Mutating a nanobody against a DUF1203 protein

The target was a DUF1203 domain-containing protein from an unclassified Sphingomonas.

Target sequence: MAFRILGLDPAPFRPLFRLSQNELVACGARRCIVDAMPGYPDRIALRDLAVGETAILINYTHQPADTAYRASHAIFVGETSSHRADMVDAIPEALRRRPISLRAFDGRGEMTDAALSDGAVLQAAIERLFADPAVAYLHAHYAVRGCYAARIERATADLLNDGAD

Starting nanobody, numbered sequentially: EVQLVESGGGLVQAGGSLRLFCAASGFTVSNYNMAWLRQAPGKRREWVALILDIGVTVYADSVKDRFTISRDNAKNTVSLQMNSLKPEDTAIYFCARQFNARYDLWGQGTQVTVSS

Folding the sequences together gives this model.
């Protein structure tokens, strides 16, 4: 079975880079200049930001469902990340470098299963979790600090169809 | 059961104003980023405005300073105030909920027609 790993939509974050430091603080955010590589995994392009790049640290509600699993966490988003990651049957480098906590959710936002995996071999854990038809999507978290990293879905026939045979 | 229902569309002369409303049921709008998108005849659906769960608002360049997105948490609604309307604003307007990388819930749409 095929899977798809998705970064965040950059559109909501672009205006934040035009804000002053005081305005960012009012949104619960702050600007950072990247000072280490790796160390600043961007959630839009799912890459490690390079030294000297500008990032914003902001609290992001990655699980907004009205369940006990509603959750948010701090994430980095990079100023130059203009296109979100959308990778079929491939693991983005930022995930491959790190231990990953996978969390499996049904369509109501209830967690049905979880797995801890080295990012370099994440595919096997993804496929195992998706063997359960009740699982609607997965969230990947960087296991050490627990931060949301990415959404993972089954690749649908619509994505693999129409000339892809 | 979750749903979004738009209202407030109609016919208006260029330079006029309309206010669109989006009523949400089955979930709390303030937990999500909420958006307005539009689709003109024969064109792809395009993003218009977004209000983040933290209250920050974001606009497409084509509507900036003319449109205002807002949220009423007590009524669980999102609205779009559209001023200085132009014929190119003619479209079906959709309210949508954003979850991660996806607009995962859509209203049926409301027609806005701006006559020259």
């Amino acid at each position: 079975m095929a899977f798809r790993i998705l970064g965040l939509d950059p559109a909501p974050f672009r205006p934040l880079f035009r804000l002053s430091q005081n305005e960012l603080v009012a949104c619960g955010a702050r600007r950072c200049i990247v000072d280490a590589m790796p160390g600043y995994p961007d959630r839009i392009a799912l890459r490690d930001l390079a030294v000297g790049e500008t990032a914003i640290l902001i609290n992001y509600t990655h699980q907004p469902a009205d369940t006990a699993y509603r959750a948010s966490h701090a994430i980095f988003v990079g100023e130059t990340s203009s296109h979100r990651a959308d990778m079929v049957d491939a693991i983005p480098e930022a995930l491959r470098r790190r231990p990953i906590s996978l969390r499996a959710f049904d369509g109501r936002g209830e967690m049905t299963d979880a797995a801890l995996s080295d990012g370099a071999v994440l595919q096997a854990a993804i496929e195992r979790l998706f063997a359960d038809p009740a699982v609607a999507y997965l969230h990947a978290h960087y296991a050490v600090r627990g931060c949301y990293a990415a959404r993972i879905e089954r690749a649908t026939a619509d994505l693999l169809n129409d000339g892809a045979d | 059961e979750v749903q979004l229902v738009e209202s407030g569309g109609g016919l208006v002369q260029a330079g006029g104003s309309l206010r669109l409303f989006c009523a949400a049921s089955g979930f709390t709008v303030s937990n999500y980023n909420m958006a307005w998108l539009r689709q003109a005849p024969g064109k792809r659906r395009e993003w218009v405005a977004l209000i983040l769960d933290i209250g920050v608002t974001v606009y497409a360049d084509s509507v900036k300073d003319r449109f205002t997105i807002s949220r009423d948490n007590a009524k669980n609604t999102v609205s779009l105030q559209m001023n200085s309307l132009k014929p190119e604003d003619t479209a079906i307007y959709f309210c949508a909920r954003q979850f991660n990388a996806r607009y995962d819930l859509w209203g049926q749409g409301t027609q806005v027609t701006v006559s020259s």

All structures and effects on binding described here were predicted by computation, not measured.

Round 1 made L50Y/A101G. The binder's Leu50, in CDR2, rested against target Pro12, while Ala101, in CDR3, touched target Leu6 and made a backbone hydrogen bond to Arg84. The pair was far superior by the score and became the reference, the design on which further mutations were built. Tyr50 covered target Ala11 as well as Pro12, and Gly101 gave up Leu6 but kept the backbone bond. Aromatic rings sit well on proline, which may have helped, though either mutation could have driven the gain.

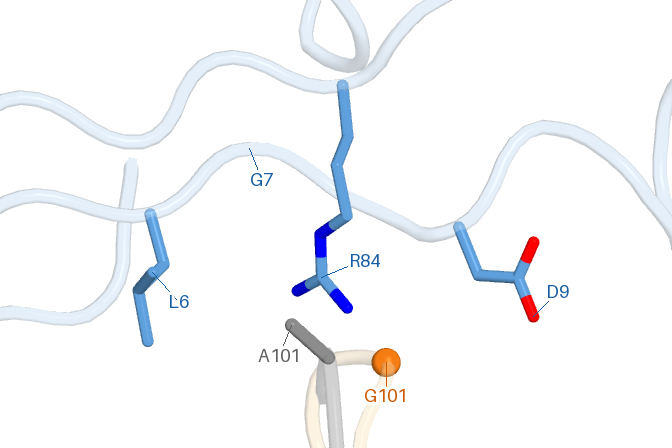
A101G near target Leu6 and Arg84, with the old side chain gray, the new residue orange and the target blue. Only one of the repeated predictions is pictured each time, with dashes for its possible hydrogen bonds; the text follows the consensus of the predictions, so the two can differ.

Round 2 tried L52E/Y103K. Leu52 in CDR2 lay against target Pro12, and Tyr103 in CDR3 only grazed target Asp162. By the score, the variant was far inferior, and it could not be placed reliably on the target. Putting a charge against a nonpolar patch was a plausible cost, although Lys103 may have contributed.

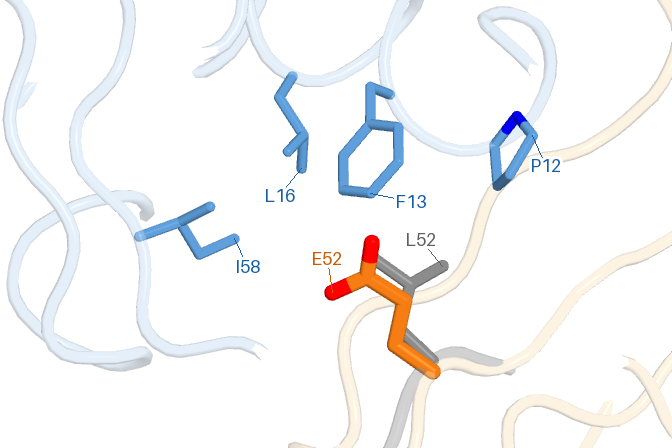
L52E overlaid on the reference pose, beside target Pro12, Phe13 and Leu16.

In round 3, T28Y/I54V changed a CDR1 threonine that hydrogen-bonded to target Asp66 and a CDR2 isoleucine that touched target Cys27 and Ile58. The result was inferior by the score. Both new residues only brushed the target, and binder Asn31 lost its hydrogen bonds to target Pro64 and Asp66. The bulky tyrosine may have disturbed this polar cluster, while the shorter valine probably filled its site less well.

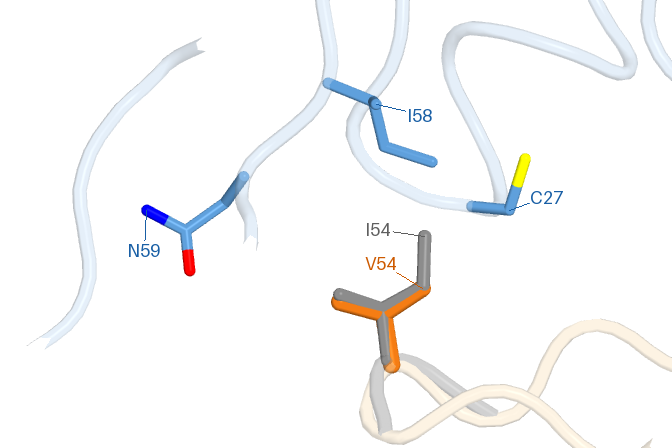
I54V beside target Cys27, Ile58 and Asn59.

Round 4 made G101A, restoring alanine where glycine offered only a backbone bond to target Arg84. This proved inferior by the score. Ala101 kept that bond and regained target Leu6, so the contacts did not explain the loss. Glycine may allow a more comfortable loop shape. Whatever the cause, this single reversal showed that Gly101 was useful in its own right.

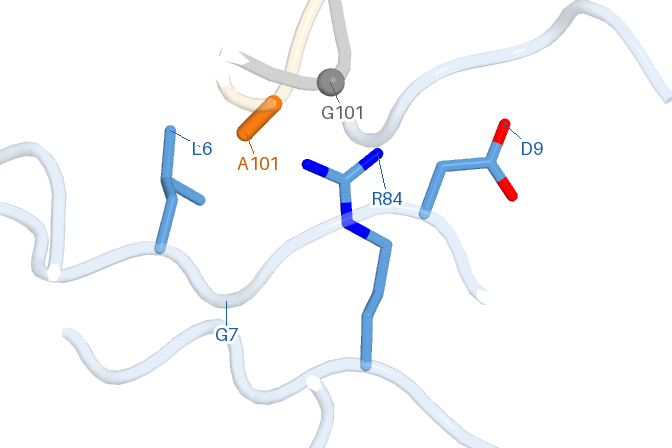
G101A near target Leu6, Asp9 and Arg84.

Round 5 combined N31I/V56N. Asn31 in CDR1 hydrogen-bonded to target Asp66 and the backbone of Pro64, while Val56 in CDR2 leaned on target Leu16 and Cys27. The combination was far inferior by the score, with no dependable binding pose. Either change could have been responsible: an isoleucine side chain cannot form hydrogen bonds, and asparagine is a poor match for nonpolar neighbors.

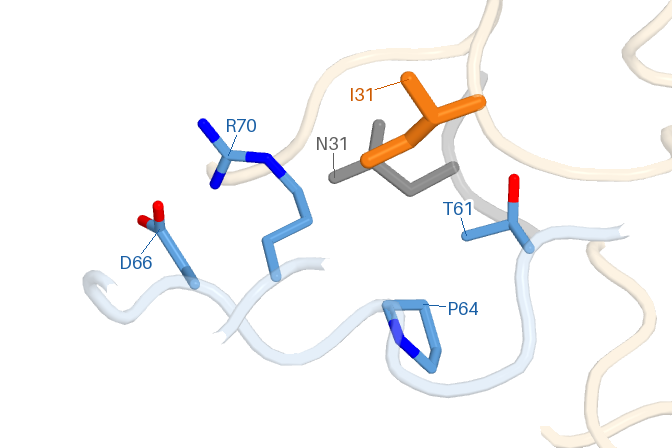
N31I beside target Pro64 and Asp66.

Round 6 tested Y50R, replacing the binder ring that covered target Ala11 and Pro12. Arginine was far inferior by the score and left the binder's placement uncertain. A flexible, charged side chain was probably ill suited to this small hydrophobic surface.

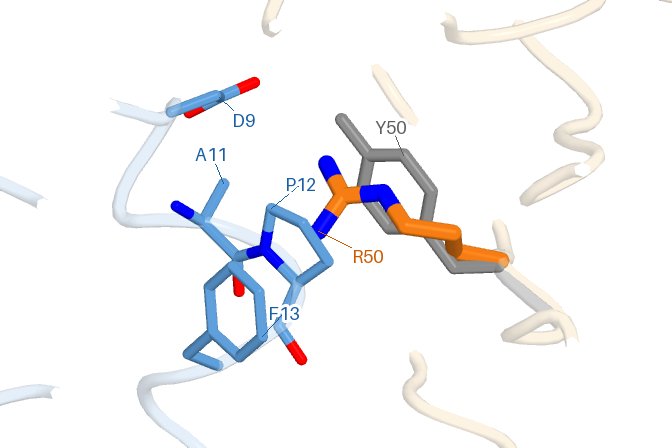
Y50R overlaid on the reference pose, near target Asp9, Ala11 and Pro12.

In round 7, L52I exchanged the binder leucine on target Pro12 for its isomer. By the score, it was inferior to the reference. Ile52 still touched Pro12, so no lost contact accounted for the difference. Branching closer to the backbone may have made the fit less snug.

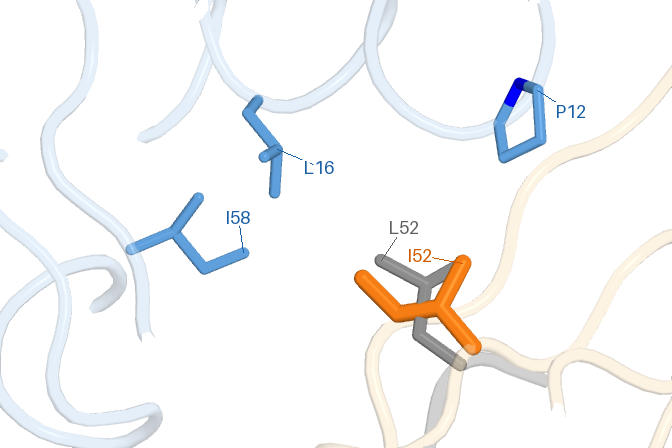
L52I among target Pro12, Leu16 and Ile58.

Round 8 introduced N31G/D53K. Binder Asn31 bonded to target Pro64 and Asp66, and Asp53 in CDR2 hydrogen-bonded to both the side chain and backbone of target Thr61. This design was far inferior by the score, and no convincing complex emerged. Glycine has no amide side chain and lysine cannot accept hydrogen bonds as aspartate does, so both polar attachments may have been lost.

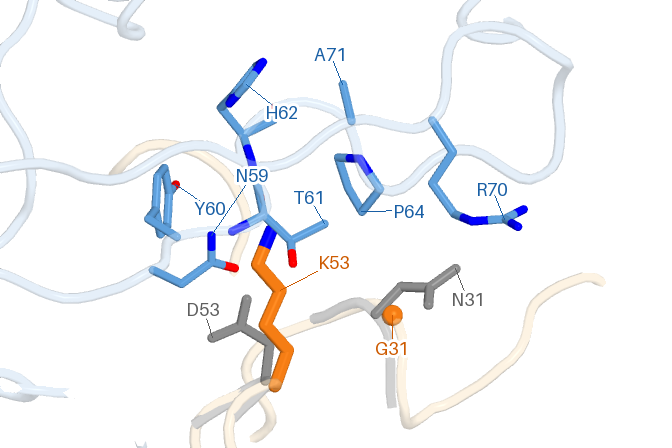
N31G/D53K overlaid on the reference pose, near target Thr61 and Pro64.

Round 9 made Y32Q/L52Y at binder positions that each rested on a target proline, Tyr32 of CDR1 on Pro64 and Leu52 on Pro12. The variant came out far inferior by the score and had no trustworthy pose. Glutamine lacks tyrosine's flat face, and a ring at position 52 may have been too large, but the effects could not be separated.

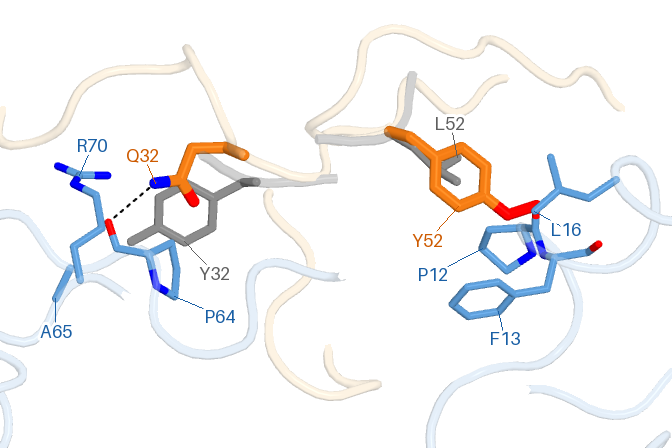
Y32Q/L52Y with target Pro64, Pro12 and Phe13.

Round 10 changed only the binder tyrosine on target Pro64, with Y32S. Far inferior by the score, this variant could not be positioned with confidence. Serine kept a hydroxyl but lost the ring and its reach, suggesting that these were what the site needed.

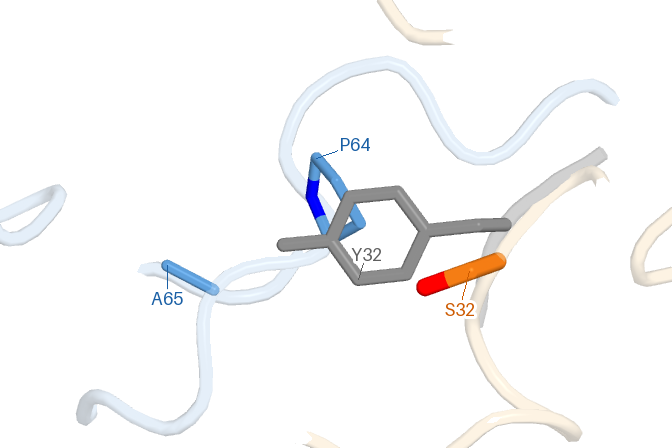
Y32S overlaid on the reference pose, beside target Pro64 and Ala65.

Round 11 paired Y50P/V58I in CDR2, where Tyr50 covered target Ala11 and Pro12, and Val58 touched target Pro12 and Pro15. The pair was far inferior by the score. Binder Pro50 made no consistent contact, and binder Ile58 kept only Pro15. Uncovering target Pro12 was a likely cost, and proline may also have distorted the binder's strand.

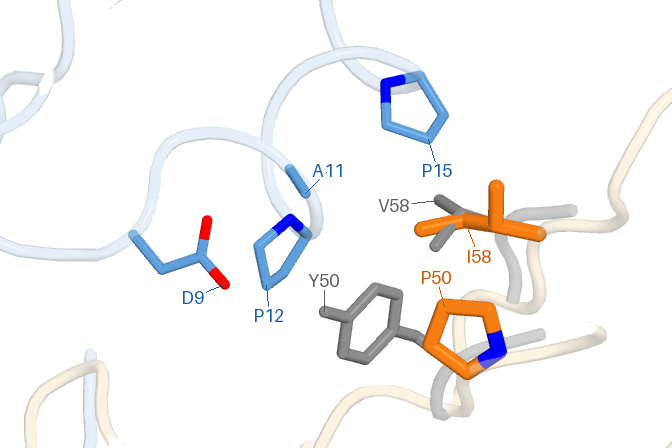
Y50P/V58I with target Ala11, Pro12 and Pro15.

In round 12, L52S put a small polar residue in place of the binder leucine on target Pro12. By the score, serine was far inferior, and the modelled complex was unreliable. Together with the isoleucine result, this suggested that the position needed both the hydrophobic bulk and the shape of leucine.

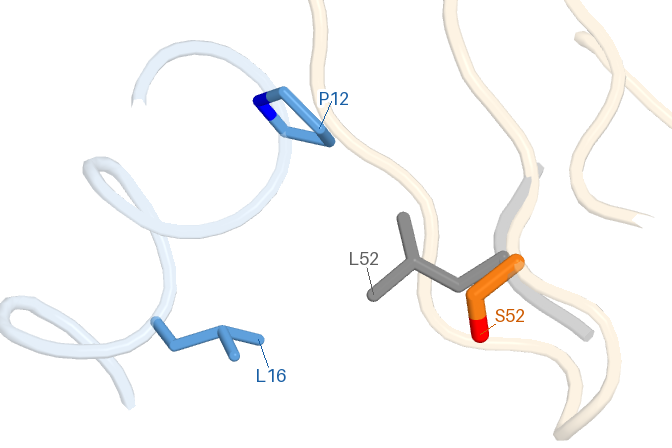
L52S overlaid on the reference pose, near target Pro12 and Leu16.

Round 13 tried I54M/N100V. Binder Ile54 sat against target Cys27 and Ile58, while Asn100 in CDR3 hydrogen-bonded to target Tyr60, His139, Arg151 and the backbone of His62. The outcome was far inferior by the score, with no clear placement. Valine could not reproduce the amide's bonding network, which seemed the likelier cause, although methionine was not tested alone.

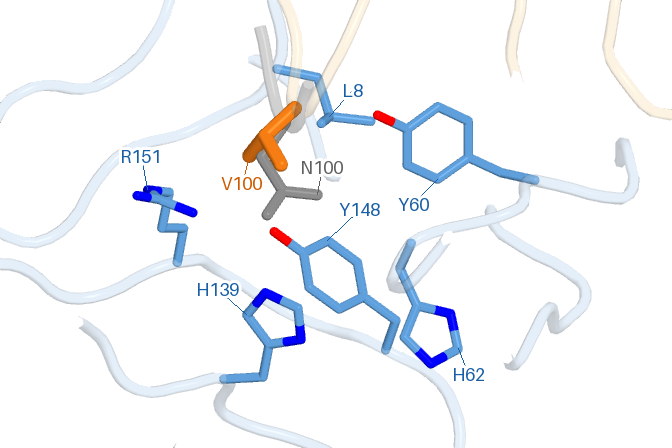
N100V among target Tyr60, His62, His139 and Arg151.

Round 14 made S30R/Y50F. Ser30 in CDR1 had no lasting contact with the target, and binder Tyr50 lay over target Ala11 and Pro12. This variant was far superior by the score and became the reference. Phe50 kept the same partners, Arg30 found no regular partner, and binder Phe99 gained a contact with target Arg151. Shedding the hydroxyl may have suited the nonpolar patch, but the contacts did not clearly explain the gain or assign it to either mutation.

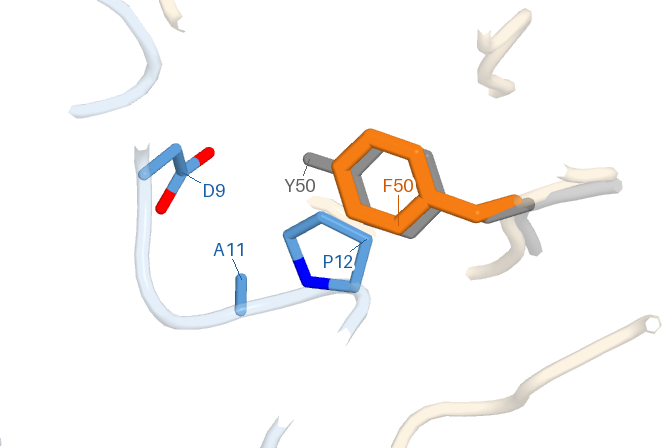
Y50F beside target Asp9, Ala11 and Pro12.

Round 15 tested Q98G, removing a CDR3 side chain that hydrogen-bonded to target Asp9. Against the new reference it was far inferior by the score, and its pose was uncertain. Losing that bond, loosening the loop, or both could have been responsible.

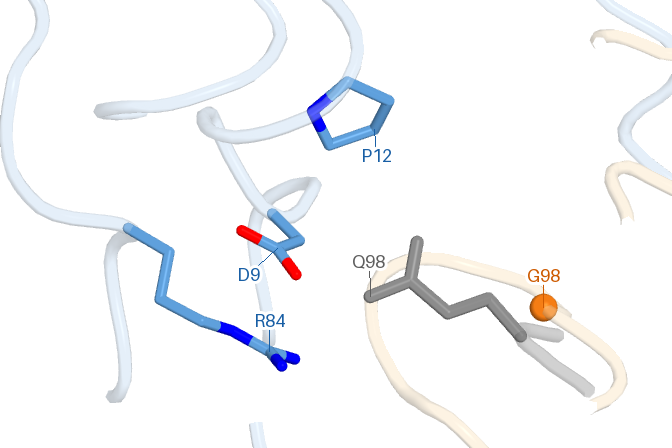
Q98G near target Asp9, Pro12 and Arg84.

In round 16, Y32V/F99Y altered two binder rings that touched target Pro64, with Phe99 in CDR3 also meeting target Tyr137 and Arg151. The design was far inferior by the score and yielded no credible pose. Given the serine result, losing the ring at position 32 may have been enough, so the effect of a hydroxyl at 99 remained open.

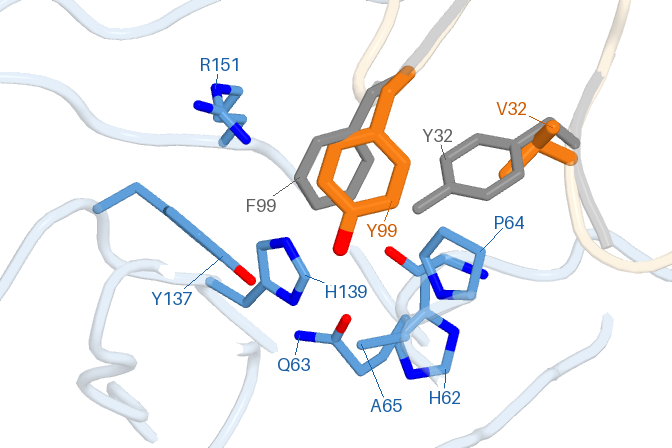
Y32V/F99Y overlaid on the reference pose, with target Pro64, Tyr137 and Arg151.

Round 17 combined V58L/F99L. Binder Val58 lay against target Pro12 and Pro15, and Phe99 against target Pro64, Tyr137 and Arg151. By the score, the two leucines were far inferior, leaving the complex poorly defined. Both positions stayed hydrophobic, so shape probably mattered at one or both.

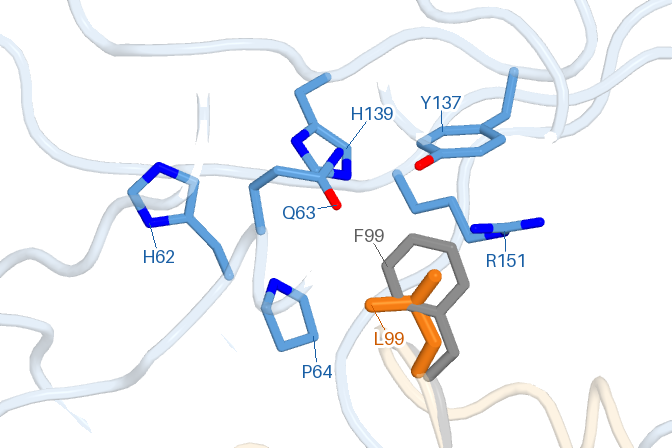
F99L among target Pro64, Tyr137 and Arg151.

Round 18 made N33I in CDR1, where asparagine only skimmed target Pro12 and Tyr60. Isoleucine was far superior by the score and was kept. Ile33 settled against Pro12 and binder Leu52 gained target Phe13, although Phe99 lost its contact with target Arg151. Replacing an underused polar group with a hydrophobic one probably completed the nonpolar cluster around Pro12.

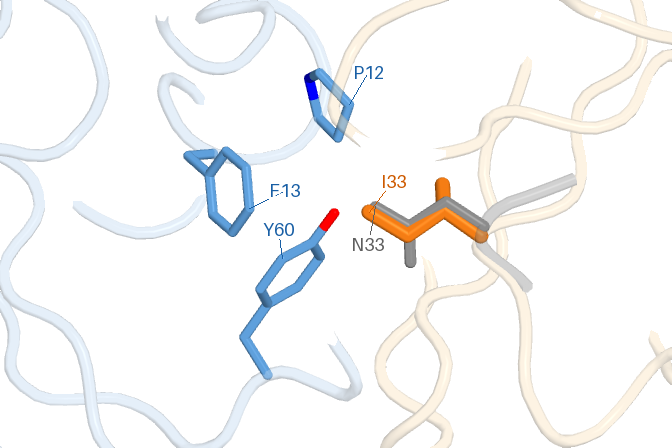
N33I beside target Pro12, Phe13 and Tyr60.

The best design overall carried S30R/N33I/L50F/A101G. It was far superior to the start by the score, and its interface was predicted with confidence.

Final sequence: EVQLVESGGGLVQAGGSLRLFCAASGFTVRNYIMAWLRQAPGKRREWVAFILDIGVTVYADSVKDRFTISRDNAKNTVSLQMNSLKPEDTAIYFCARQFNGRYDLWGQGTQVTVSS

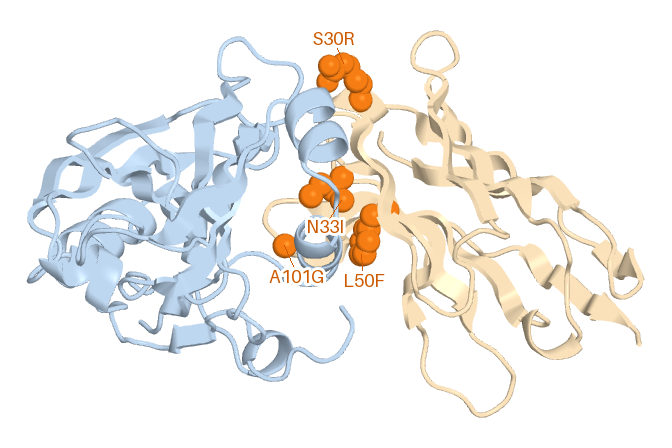
The final complex, with the target pale blue, the binder pale orange and side chains that differ from the start as orange spheres.

The predictions favored a binder that surrounded target Pro12 with well-fitted hydrophobic side chains: Ile33, an aromatic ring at 50, and leucine specifically at 52, with Val58 alongside. At target Pro64 they favored keeping the ring of binder Tyr32, and in CDR3 they favored glycine at 101 and Gln98 facing target Asp9. The best model also kept binder Phe99 on Pro64, Ile54 and Val56 on target Cys27, and hydrogen bonds from Thr28 and Asn31 to target Asp66, from Asp53 to target Thr61, and from Asn100 to target Tyr60, His139 and Arg151, though these positions were only mutated in pairs. The predictions argued against charged or small polar residues at the Pro12 patch, removing rings from the prolines, and stripping side chains that already formed hydrogen bonds.